The target here is a chemoreceptor zinc-binding protein from Pseudomonadota, and the chain shown may be only one domain of it.

Target sequence: MSAFFFQRINDHIQYLNRLQRALDKAEDFTCSTCHECKLGIWFDQEGKDEVTACGMDPQALAEPHTAFHDACFRALECRHAGDAAGERAAITEMYKHSNTLINLLMELDKAGQAKK

The binder is a nanobody, a single antibody domain that usually grips its target with three loops, CDR1, CDR2 and CDR3.

Starting design: QVQLVESGGGSVQAGGSLRLSCAASGYTSSIHVMGWFRQAPGKEREGVAALIESRGTAYYADSVKGRFTVSLDNAKNTVYLQMNSLKPEDTALYYCAALSGVSIRLLSPSHYNYWGQGTQVTVSA

A model of the two together, with the target as the first chain:
Amino acid sequence: MSAFFFQRINDHIQYLNRLQRALDKAEDFTCSTCHECKLGIWFDQEGKDEVTACGMDPQALAEPHTAFHDACFRALECRHAGDAAGERAAITEMYKHSNTLINLLMELDKAGQAKK
Amino acid sequence: QVQLVESGGGSVQAGGSLRLSCAASGYTSSIHVMGWFRQAPGKEREGVAALIESRGTAYYADSVKGRFTVSLDNAKNTVYLQMNSLKPEDTALYYCAALSGVSIRLLSPSHYNYWGQGTQVTVSA
Repeated sequence: MSAFFFQRINDHIQYLNRLQRALDKAEDFTCSTCHECKLGIWFDQEGKDEVTACGMDPQALAEPHTAFHDACFRALECRHAGDAAGERAAITEMYKHSNTLINLLMELDKAGQAKK
Repeated sequence: QVQLVESGGGSVQAGGSLRLSCAASGYTSSIHVMGWFRQAPGKEREGVAALIESRGTAYYADSVKGRFTVSLDNAKNTVYLQMNSLKPEDTALYYCAALSGVSIRLLSPSHYNYWGQGTQVTVSA
């Protein structure tokens, strides 16, 4: 696994851990857009071409990544509205999209190594 | 890139009212929260009010609840702060701020991506 994709997987795992701690223990947390994290910045600049070169449709990566960040927004919007069920559902969606994203990043890492 | 421009500051006697405006321009579709902050001389910048645009949900500092109202004009990309029953303690430089995201602590200035230059509000006793 390349250092870049390993770090992007770790970034999203830590993002979820920080969110869960903040929700459980009154720590502060900010959900940001998918364009502001390191994976999103890379994807917007050069990653679409690199993903295509690895044989993956760039949208196959972009969709779960965007959905992960959108679910974070919904979780916090629901929390501010007092909608506990909506908050839980949105967090469940974040875990689902995180798992999809991790698997895709591992596929990209394997594809990139195979070409070298 | 988002630019924020405040207006509507001024001087008023205690008990009076002012309405601040914040016009947003640029990539405003990326903004999820608009906030109002203030800083009095020698004090740290503090949160006054915030609005989550998707739900129109407003949040206020305890010191301004019932006196201040935040609102949004979507057609003009403009956020307002209506300040009623003003007190000398409300004297400060007022800032508009925007967040591309949502935070648990909506009144924490450290989360906000974009800031206006501020508008002065002075309340005489």

Residues are numbered sequentially along each chain. Everything below, structures and outcomes alike, came from a structure prediction model, and none of it has been checked by experiment.

In the starting model, CDR3 did most of the work. It lay along a target loop running from Ala26 to Thr33 and reached the neighboring helices. Binder Val102 and Ile104 paired backbone to backbone with target Cys31 and Phe29, while their side chains rested on greasy surface that included Leu76. Binder Arg105 and His111 both engaged target Asp28, and Leu106 sat against target His80. From CDR2, Ile52, Ser54 and Arg55 all met target Glu77. CDR1 contributed His32, which leaned on target Phe73.

Each candidate altered the best design so far, called the baseline. A candidate replaced the baseline only if it was predicted to be better.

## Candidate 1: Gly101 to Leu

Gly101 to Leu binding outlook: likely negative, by a plain margin. Gly101 sits near the start of CDR3, where it made only slight contact with target Cys31, Ser32 and Phe73. With leucine there, the model no longer settled on a reliable placement, so there were no new contacts to interpret. One plausible reason is size: glycine has no side chain, and leucine's may have been too bulky for this close passage. The baseline kept Gly101.

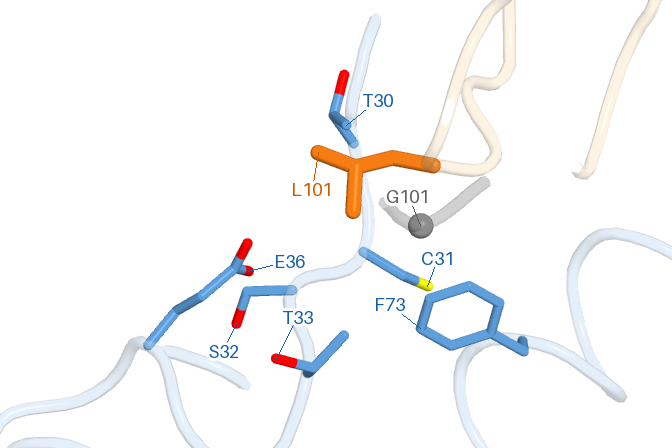
Gly101 to Leu on the binder, with the old side chain in gray, the new one in orange and target residues Cys31, Ser32 and Phe73 among those in blue. Only one of the repeated predictions is pictured each time, with dashes for its possible hydrogen bonds; the text goes by what most predictions agree on, which may be fewer bonds.

## Candidate 2: Ser103 to Gly

The modeled complex suggested that Ser103 to Gly, versus the baseline, plainly loosened binding to the target. Ser103 lies in the middle of CDR3. Its side chain rested on target Thr30, and its backbone hydrogen-bonded to target His80. The glycine version gave no dependable pose, so the fate of those contacts is unknown. Glycine removes the small polar side chain and makes the loop more flexible, and either could have contributed. Ser103 stayed.

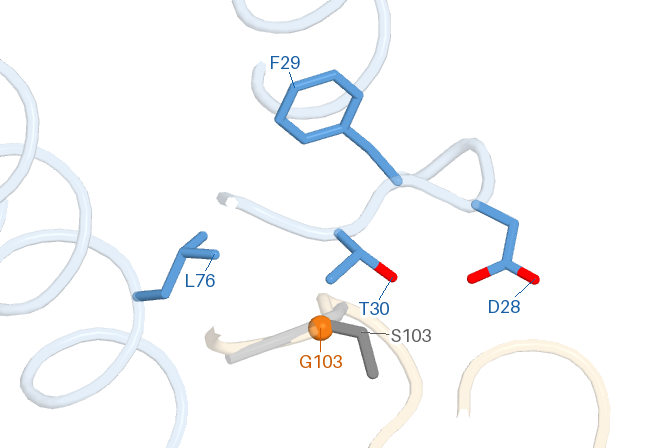
Ser103 to Gly on the binder, shown beside target residues Phe29, Thr30 and Leu76.

## Candidate 3: Ser54 to Asn

The Ser54 to Asn variant was predicted to keep the affinity of the baseline. Ser54, in CDR2, hydrogen-bonded to target Glu77. Asparagine made that same bond and, being larger, also rested against Glu77. Both side chains are polar and uncharged, which probably explains why one could stand in for the other. With no predicted gain, the baseline retained Ser54.

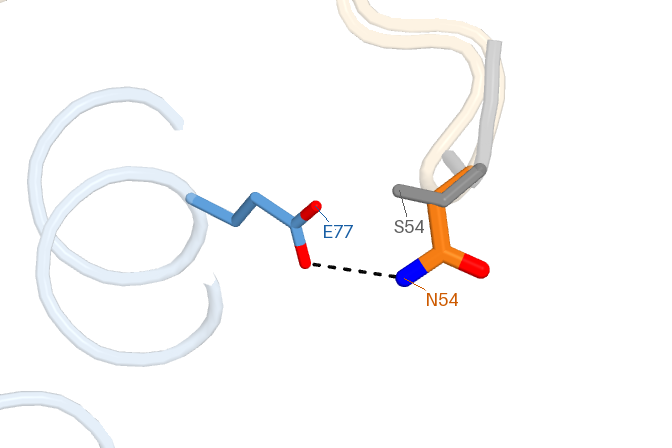
Ser54 to Asn on the binder, facing target residue Glu77.

## Candidate 4: Ser100 to Arg with Ser108 to Gly

Our calculations indicated that Ser100 to Arg and Ser108 to Gly, made together, favored complex formation with the target, a plain improvement. Both positions are in CDR3. Ser100 had only skimmed the target around Cys31 to Thr33 and Glu36, whereas Arg100 formed a salt bridge with target Glu36. Ser108 had brushed target Asp28, and Gly108 made no steady contact. The new pairing of opposite charges is a likely contributor, but the two changes were never tested apart, so the credit cannot be divided. Both were carried forward into the new baseline.

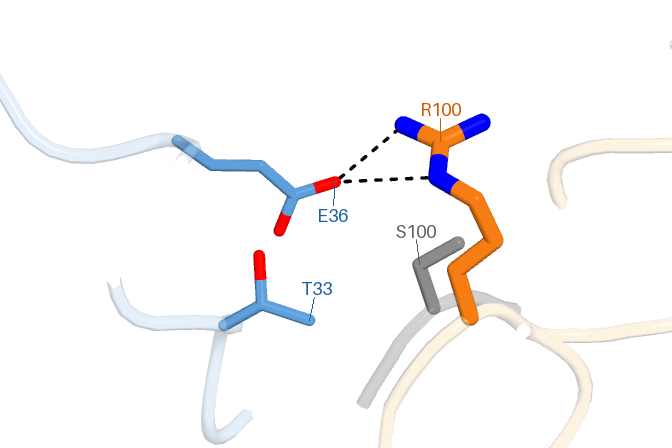
Ser100 to Arg on the binder, reaching toward target residues Thr33 and Glu36.

## Candidate 5: Arg100 to Trp

Should the binder carry Arg100 to Trp, its affinity for the target was expected to fall, by a plain margin. Arg100 was the residue that had just gained the salt bridge with target Glu36. Tryptophan only grazed Glu36 and Cys31. It is large and aromatic but carries no charge, so it could not replace the ionic contact with an acidic partner. That loss probably mattered, and the baseline kept Arg100.

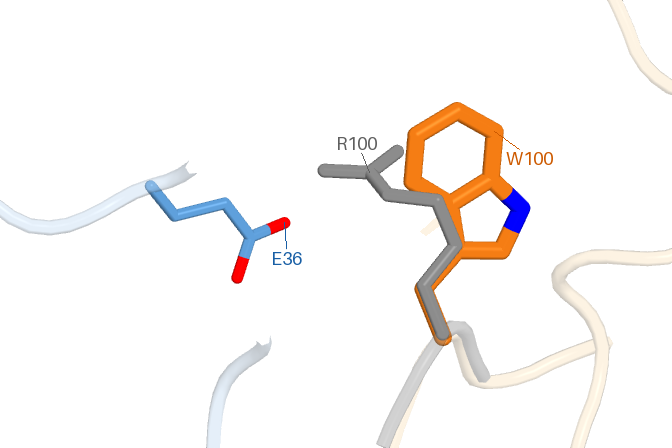
Arg100 to Trp on the binder, near target residue Glu36.

## Candidate 6: Ser103 to Asp

Ser103 to Asp binding outlook: likely negative, and strongly so. This was the same mid-CDR3 position as in candidate 2, resting on target Thr30 and bonded through its backbone to target His80. Aspartate is also polar, but it is larger than serine and negatively charged. The model found no trustworthy pose for it, so the contacts cannot say why it fared so badly. A poorly tolerated charge is one possibility. Ser103 remained in the baseline.

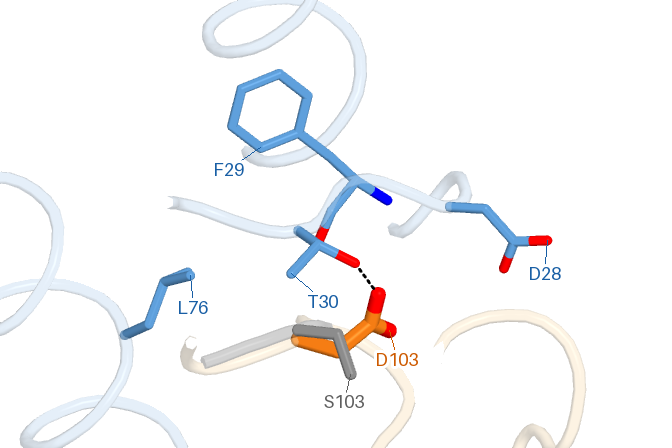
Ser103 to Asp on the binder, with target residues Asp28, Phe29, Thr30 and Leu76 around it.

## Candidate 7: Val102 to Ser

The modeled complex suggested that Val102 to Ser, versus the baseline, greatly loosened binding to the target. Val102 is a CDR3 residue with two roles: its backbone paired with that of target Cys31, and its side chain covered part of target Leu76. Serine has a backbone too, but its side chain is smaller and polar, a poorer match for leucine. That mismatch may explain the drop, although no reliable pose emerged to confirm it. Val102 was kept.

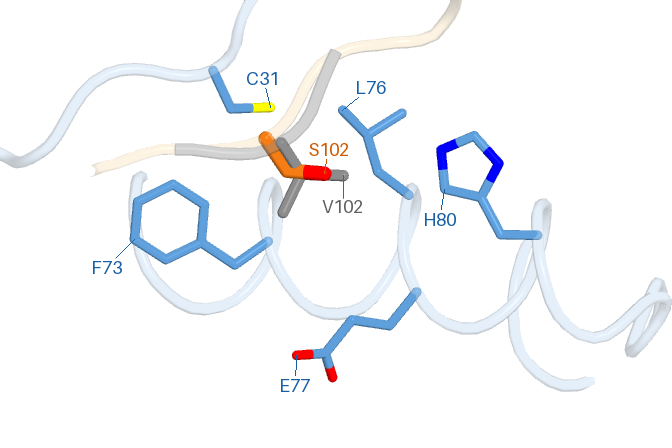
Val102 to Ser on the binder, beside target residues Cys31, Phe73 and Leu76.

## Candidate 8: Arg100 to Phe with Gly101 to Tyr

The variant carrying both Arg100 to Phe and Gly101 to Tyr was predicted to lose a great deal of affinity for the target. In the baseline, Arg100 held its salt bridge with target Glu36, and neighboring Gly101 lightly touched target Cys31 and Phe73. The double change removed the positive charge and put two bulky aromatic rings side by side. No confident placement resulted. Either change could have done harm, and this candidate cannot separate them. Both original residues stayed in the baseline.

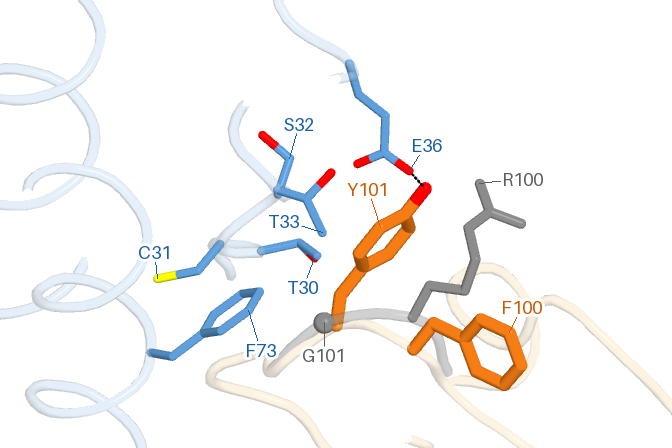
Arg100 to Phe and Gly101 to Tyr on the binder, near target residues Cys31, Glu36 and Phe73.

## Candidate 9: Leu106 to Ala

Our calculations indicated that Leu106 to Ala strongly disfavored complex formation with the target. Leu106, toward the far side of CDR3, rested against target His80. Alanine is also nonpolar but much smaller, so it offers less surface for that contact. The lost bulk is a reasonable suspect, though the model gave no dependable pose in which to see the effect. Leu106 stayed.

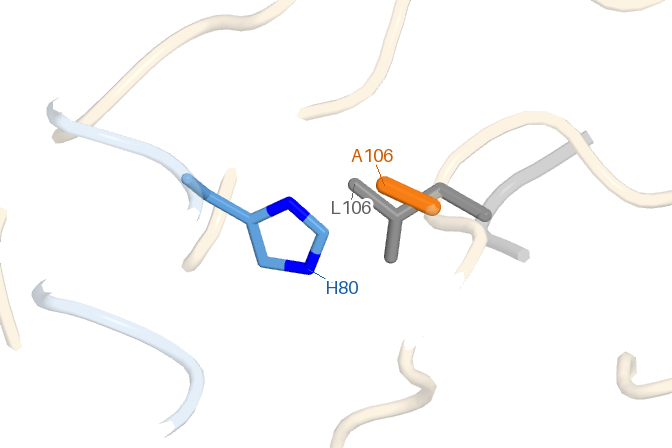
Leu106 to Ala on the binder, opposite target residue His80.

## Candidate 10: Ile104 to Arg

Should the binder carry Ile104 to Arg, its affinity for the target was expected to fall, by a plain margin. Ile104 is a central CDR3 residue that lay against target Ala22, Phe29 and Leu76, among others, and paired through its backbone with Phe29. Arginine kept the backbone pairing, and its side chain gained a hydrogen bond to the backbone of target Ala22. Binder Thr57 also picked up a contact with target Ala81. Against those gains, the contacts with Phe29's side and Leu76 disappeared, and the new positive charge lay close to target Arg79. Repulsion between like charges, in a largely greasy spot, probably outweighed the additions. Ile104 was retained.

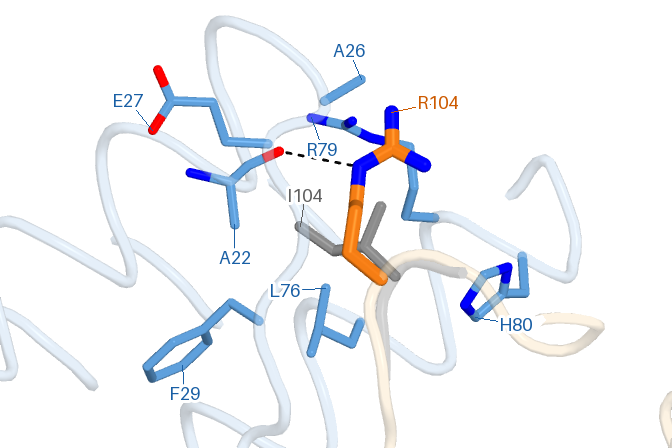
Ile104 to Arg on the binder, among target residues Ala22, Ala26, Leu76 and Arg79.

## Candidate 11: His111 to Asn

His111 to Asn binding outlook: likely positive, by a plain margin. His111, near the end of CDR3, hydrogen-bonded to target Asp28 and Thr30 and also rested on Asp28. In this model Asn111 kept only the bond to Asp28, and binder Ile104 lost its own contact with that residue. The contact list therefore shrank while the prediction improved, and the contacts do not explain why. Asparagine is at least a smaller side chain that can still form hydrogen bonds. The change was carried forward, making Asn111 part of the baseline.

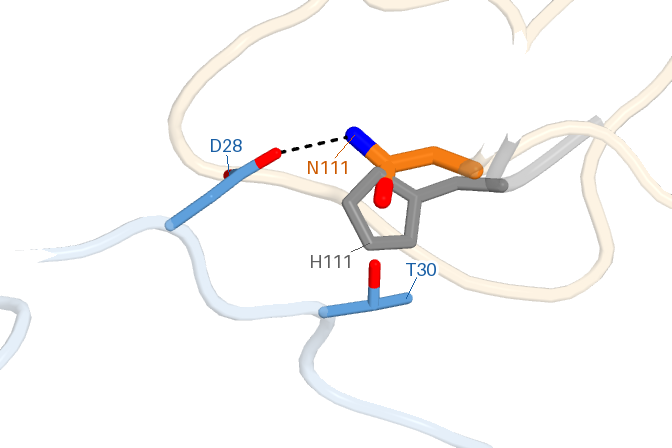
His111 to Asn on the binder, facing target residues Asp28 and Thr30.

## Candidate 12: Ser103 to Ile

The modeled complex suggested that Ser103 to Ile, versus the baseline, greatly loosened binding to the target. Here the pose could be read. Ile103 kept the backbone hydrogen bond to target His80 and touched both Thr30 and Phe29. Elsewhere, though, binder Arg105 lost its backbone hydrogen bond to target Asp28, and Asn111 lost its bond to the same residue. The bulkier side chain may have disturbed its neighbors, costing more than its extra greasy contact returned. Ser103 stayed once more.

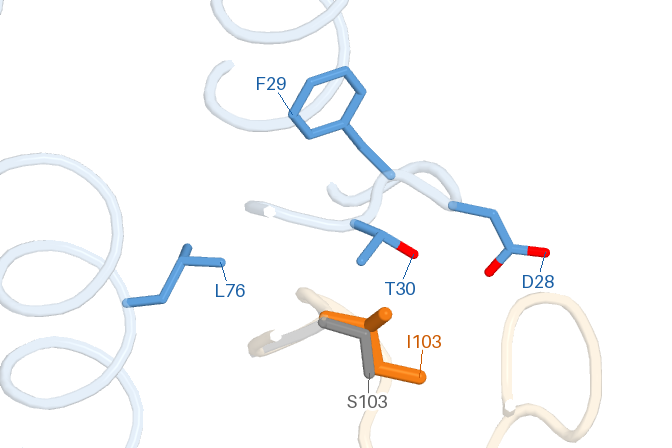
Ser103 to Ile on the binder, against target residues Phe29 and Thr30.

## Candidate 13: His32 to Arg

The His32 to Arg variant was predicted to gain affinity for the target, by a plain margin. His32, in CDR1, had leaned on target Phe73. Arg32 kept that contact and added a salt bridge with target Glu77, while binder Thr57 came to rest on target His80. A longer, positively charged side chain suits a spot with an acidic residue in reach, which likely accounts for at least part of the gain. Arg32 was carried forward into the baseline.

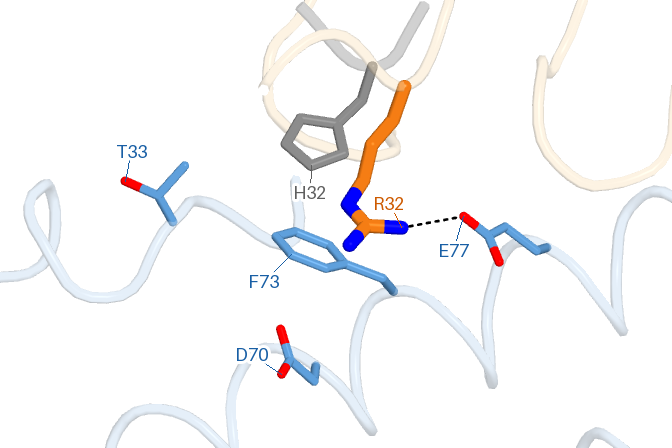
His32 to Arg on the binder, near target residues Asp70, Phe73 and Glu77.

## Candidate 14: Leu106 to Phe

Our calculations indicated that Leu106 to Phe strongly disfavored complex formation with the target. Phe106 still rested on target His80, just as Leu106 had. The one listed loss was elsewhere, where binder Thr57 let go of His80. That seems a small loss for so large a drop, so the contacts explain it only in part. Phenylalanine's bigger, rigid ring may simply have fitted poorly. Leu106 was kept.

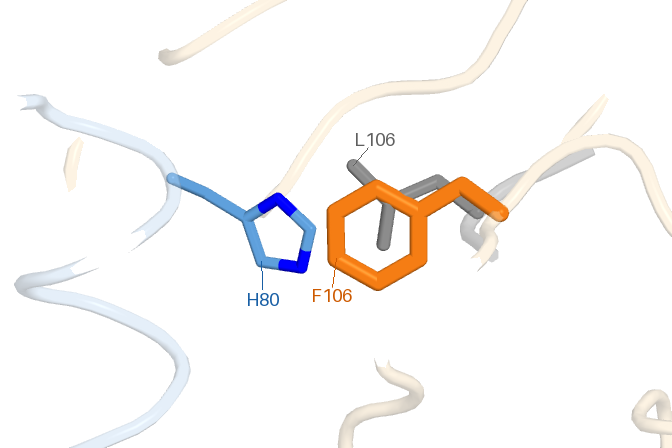
Leu106 to Phe on the binder, against target residue His80.

## Candidate 15: Ile52 to Gln

Should the binder carry Ile52 to Gln, its affinity for the target was expected to fall, by a plain margin. Ile52, in CDR2, lay across target Glu77 and His80. Gln52 touched the same two residues, but binder Thr57 lost its contact with His80. Glutamine is polar where isoleucine is greasy, and burying a polar side chain without a listed hydrogen bond usually carries a cost. That may be the reason here. Ile52 stayed.

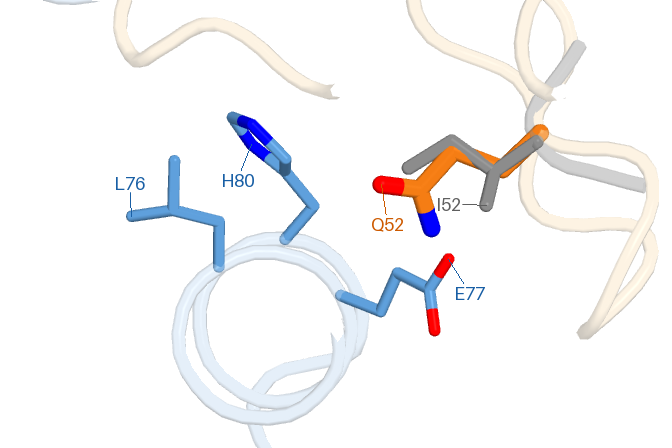
Ile52 to Gln on the binder, over target residues Leu76, Glu77 and His80.

## Candidate 16: Arg32 to Ala

Arg32 to Ala binding outlook: likely negative, and strongly so. This removed the CDR1 arginine that had joined the baseline in candidate 13. Ala32 still touched target Phe73, but the salt bridge with Glu77 was gone. Two CDR2 contacts went with it: binder Arg55 on target Ala81 and Thr57 on target His80. Alanine has neither charge nor reach, so the missing ionic contact is the likeliest reason. Arg32 stayed.

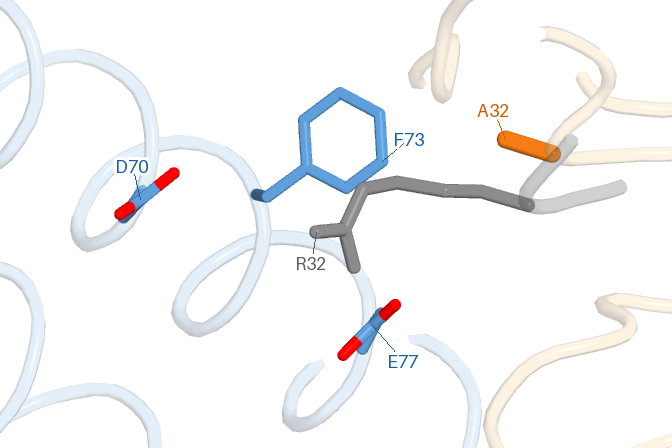
Arg32 to Ala on the binder, near target residues Asp70, Phe73 and Glu77.

## Candidate 17: Ile52 to Asn

The modeled complex suggested that Ile52 to Asn, versus the baseline, plainly loosened binding to the target. Asn52 only grazed target Glu77 and lost His80 altogether. Binder Arg55 again let go of Ala81, and Thr57 of His80. Asparagine is both shorter and more polar than isoleucine, so it probably covered this patch poorly. Ile52 remained in place.

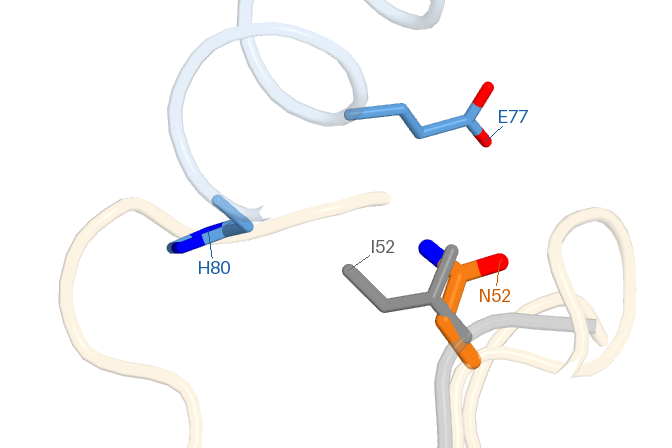
Ile52 to Asn on the binder, beside target residues Glu77 and His80.

## The best design

The best design overall was the baseline as it stood after candidate 13. It carried Ser100 to Arg, Ser108 to Gly, His111 to Asn and His32 to Arg, and it was predicted to be far better than the starting design.

Final design: QVQLVESGGGSVQAGGSLRLSCAASGYTSSIRVMGWFRQAPGKEREGVAALIESRGTAYYADSVKGRFTVSLDNAKNTVYLQMNSLKPEDTALYYCAALRGVSIRLLGPSNYNYWGQGTQVTVSA

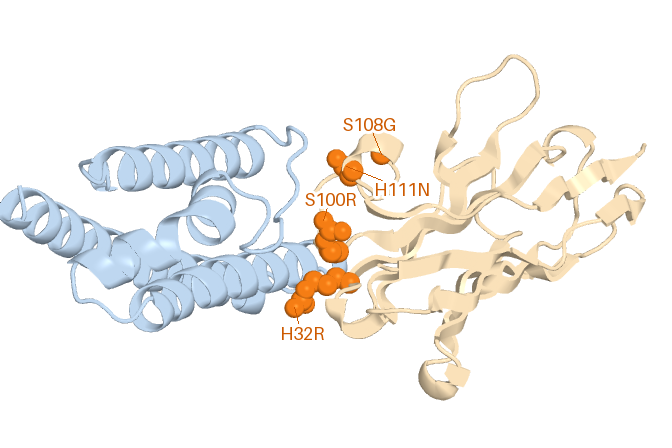
The whole final complex, with the target in pale blue, the binder in pale orange and the side chains that differ from the start as orange spheres.

## What this target wants from a binder

The predictions favor positive charge opposite the target's acidic residues. At position 32, arginine facing Glu77 was predicted to be better than histidine and far better than alanine. At position 100, arginine facing Glu36 was favored over tryptophan, though its gain over serine came together with the change at 108. In the final model, Arg55 also formed a salt bridge with target Asp83.

They favor greasy side chains of the right size along the helices. Val102 and Ile104 cover the area around target Leu76, and serine and arginine, respectively, did worse there. Ile52 was preferred to glutamine and asparagine over Glu77 and His80. Leu106 seems closely matched to His80, since both a smaller and a larger nonpolar residue were predicted to be far worse.

Where the loops run close to the target, small residues fared best. Ser103 outdid glycine, aspartate and isoleucine. Gly101 was preferred to leucine, and a tyrosine there failed only in company with another change. Small polar side chains suit position 54, where serine and asparagine were about equal, and asparagine was favored over histidine at 111, near Asp28 and Thr30.

What to avoid, on these predictions, is bulk in the middle of CDR3, polar replacements on the greasy patches, a positive charge near target Arg79, and the loss of an arginine that already pairs with an acidic residue.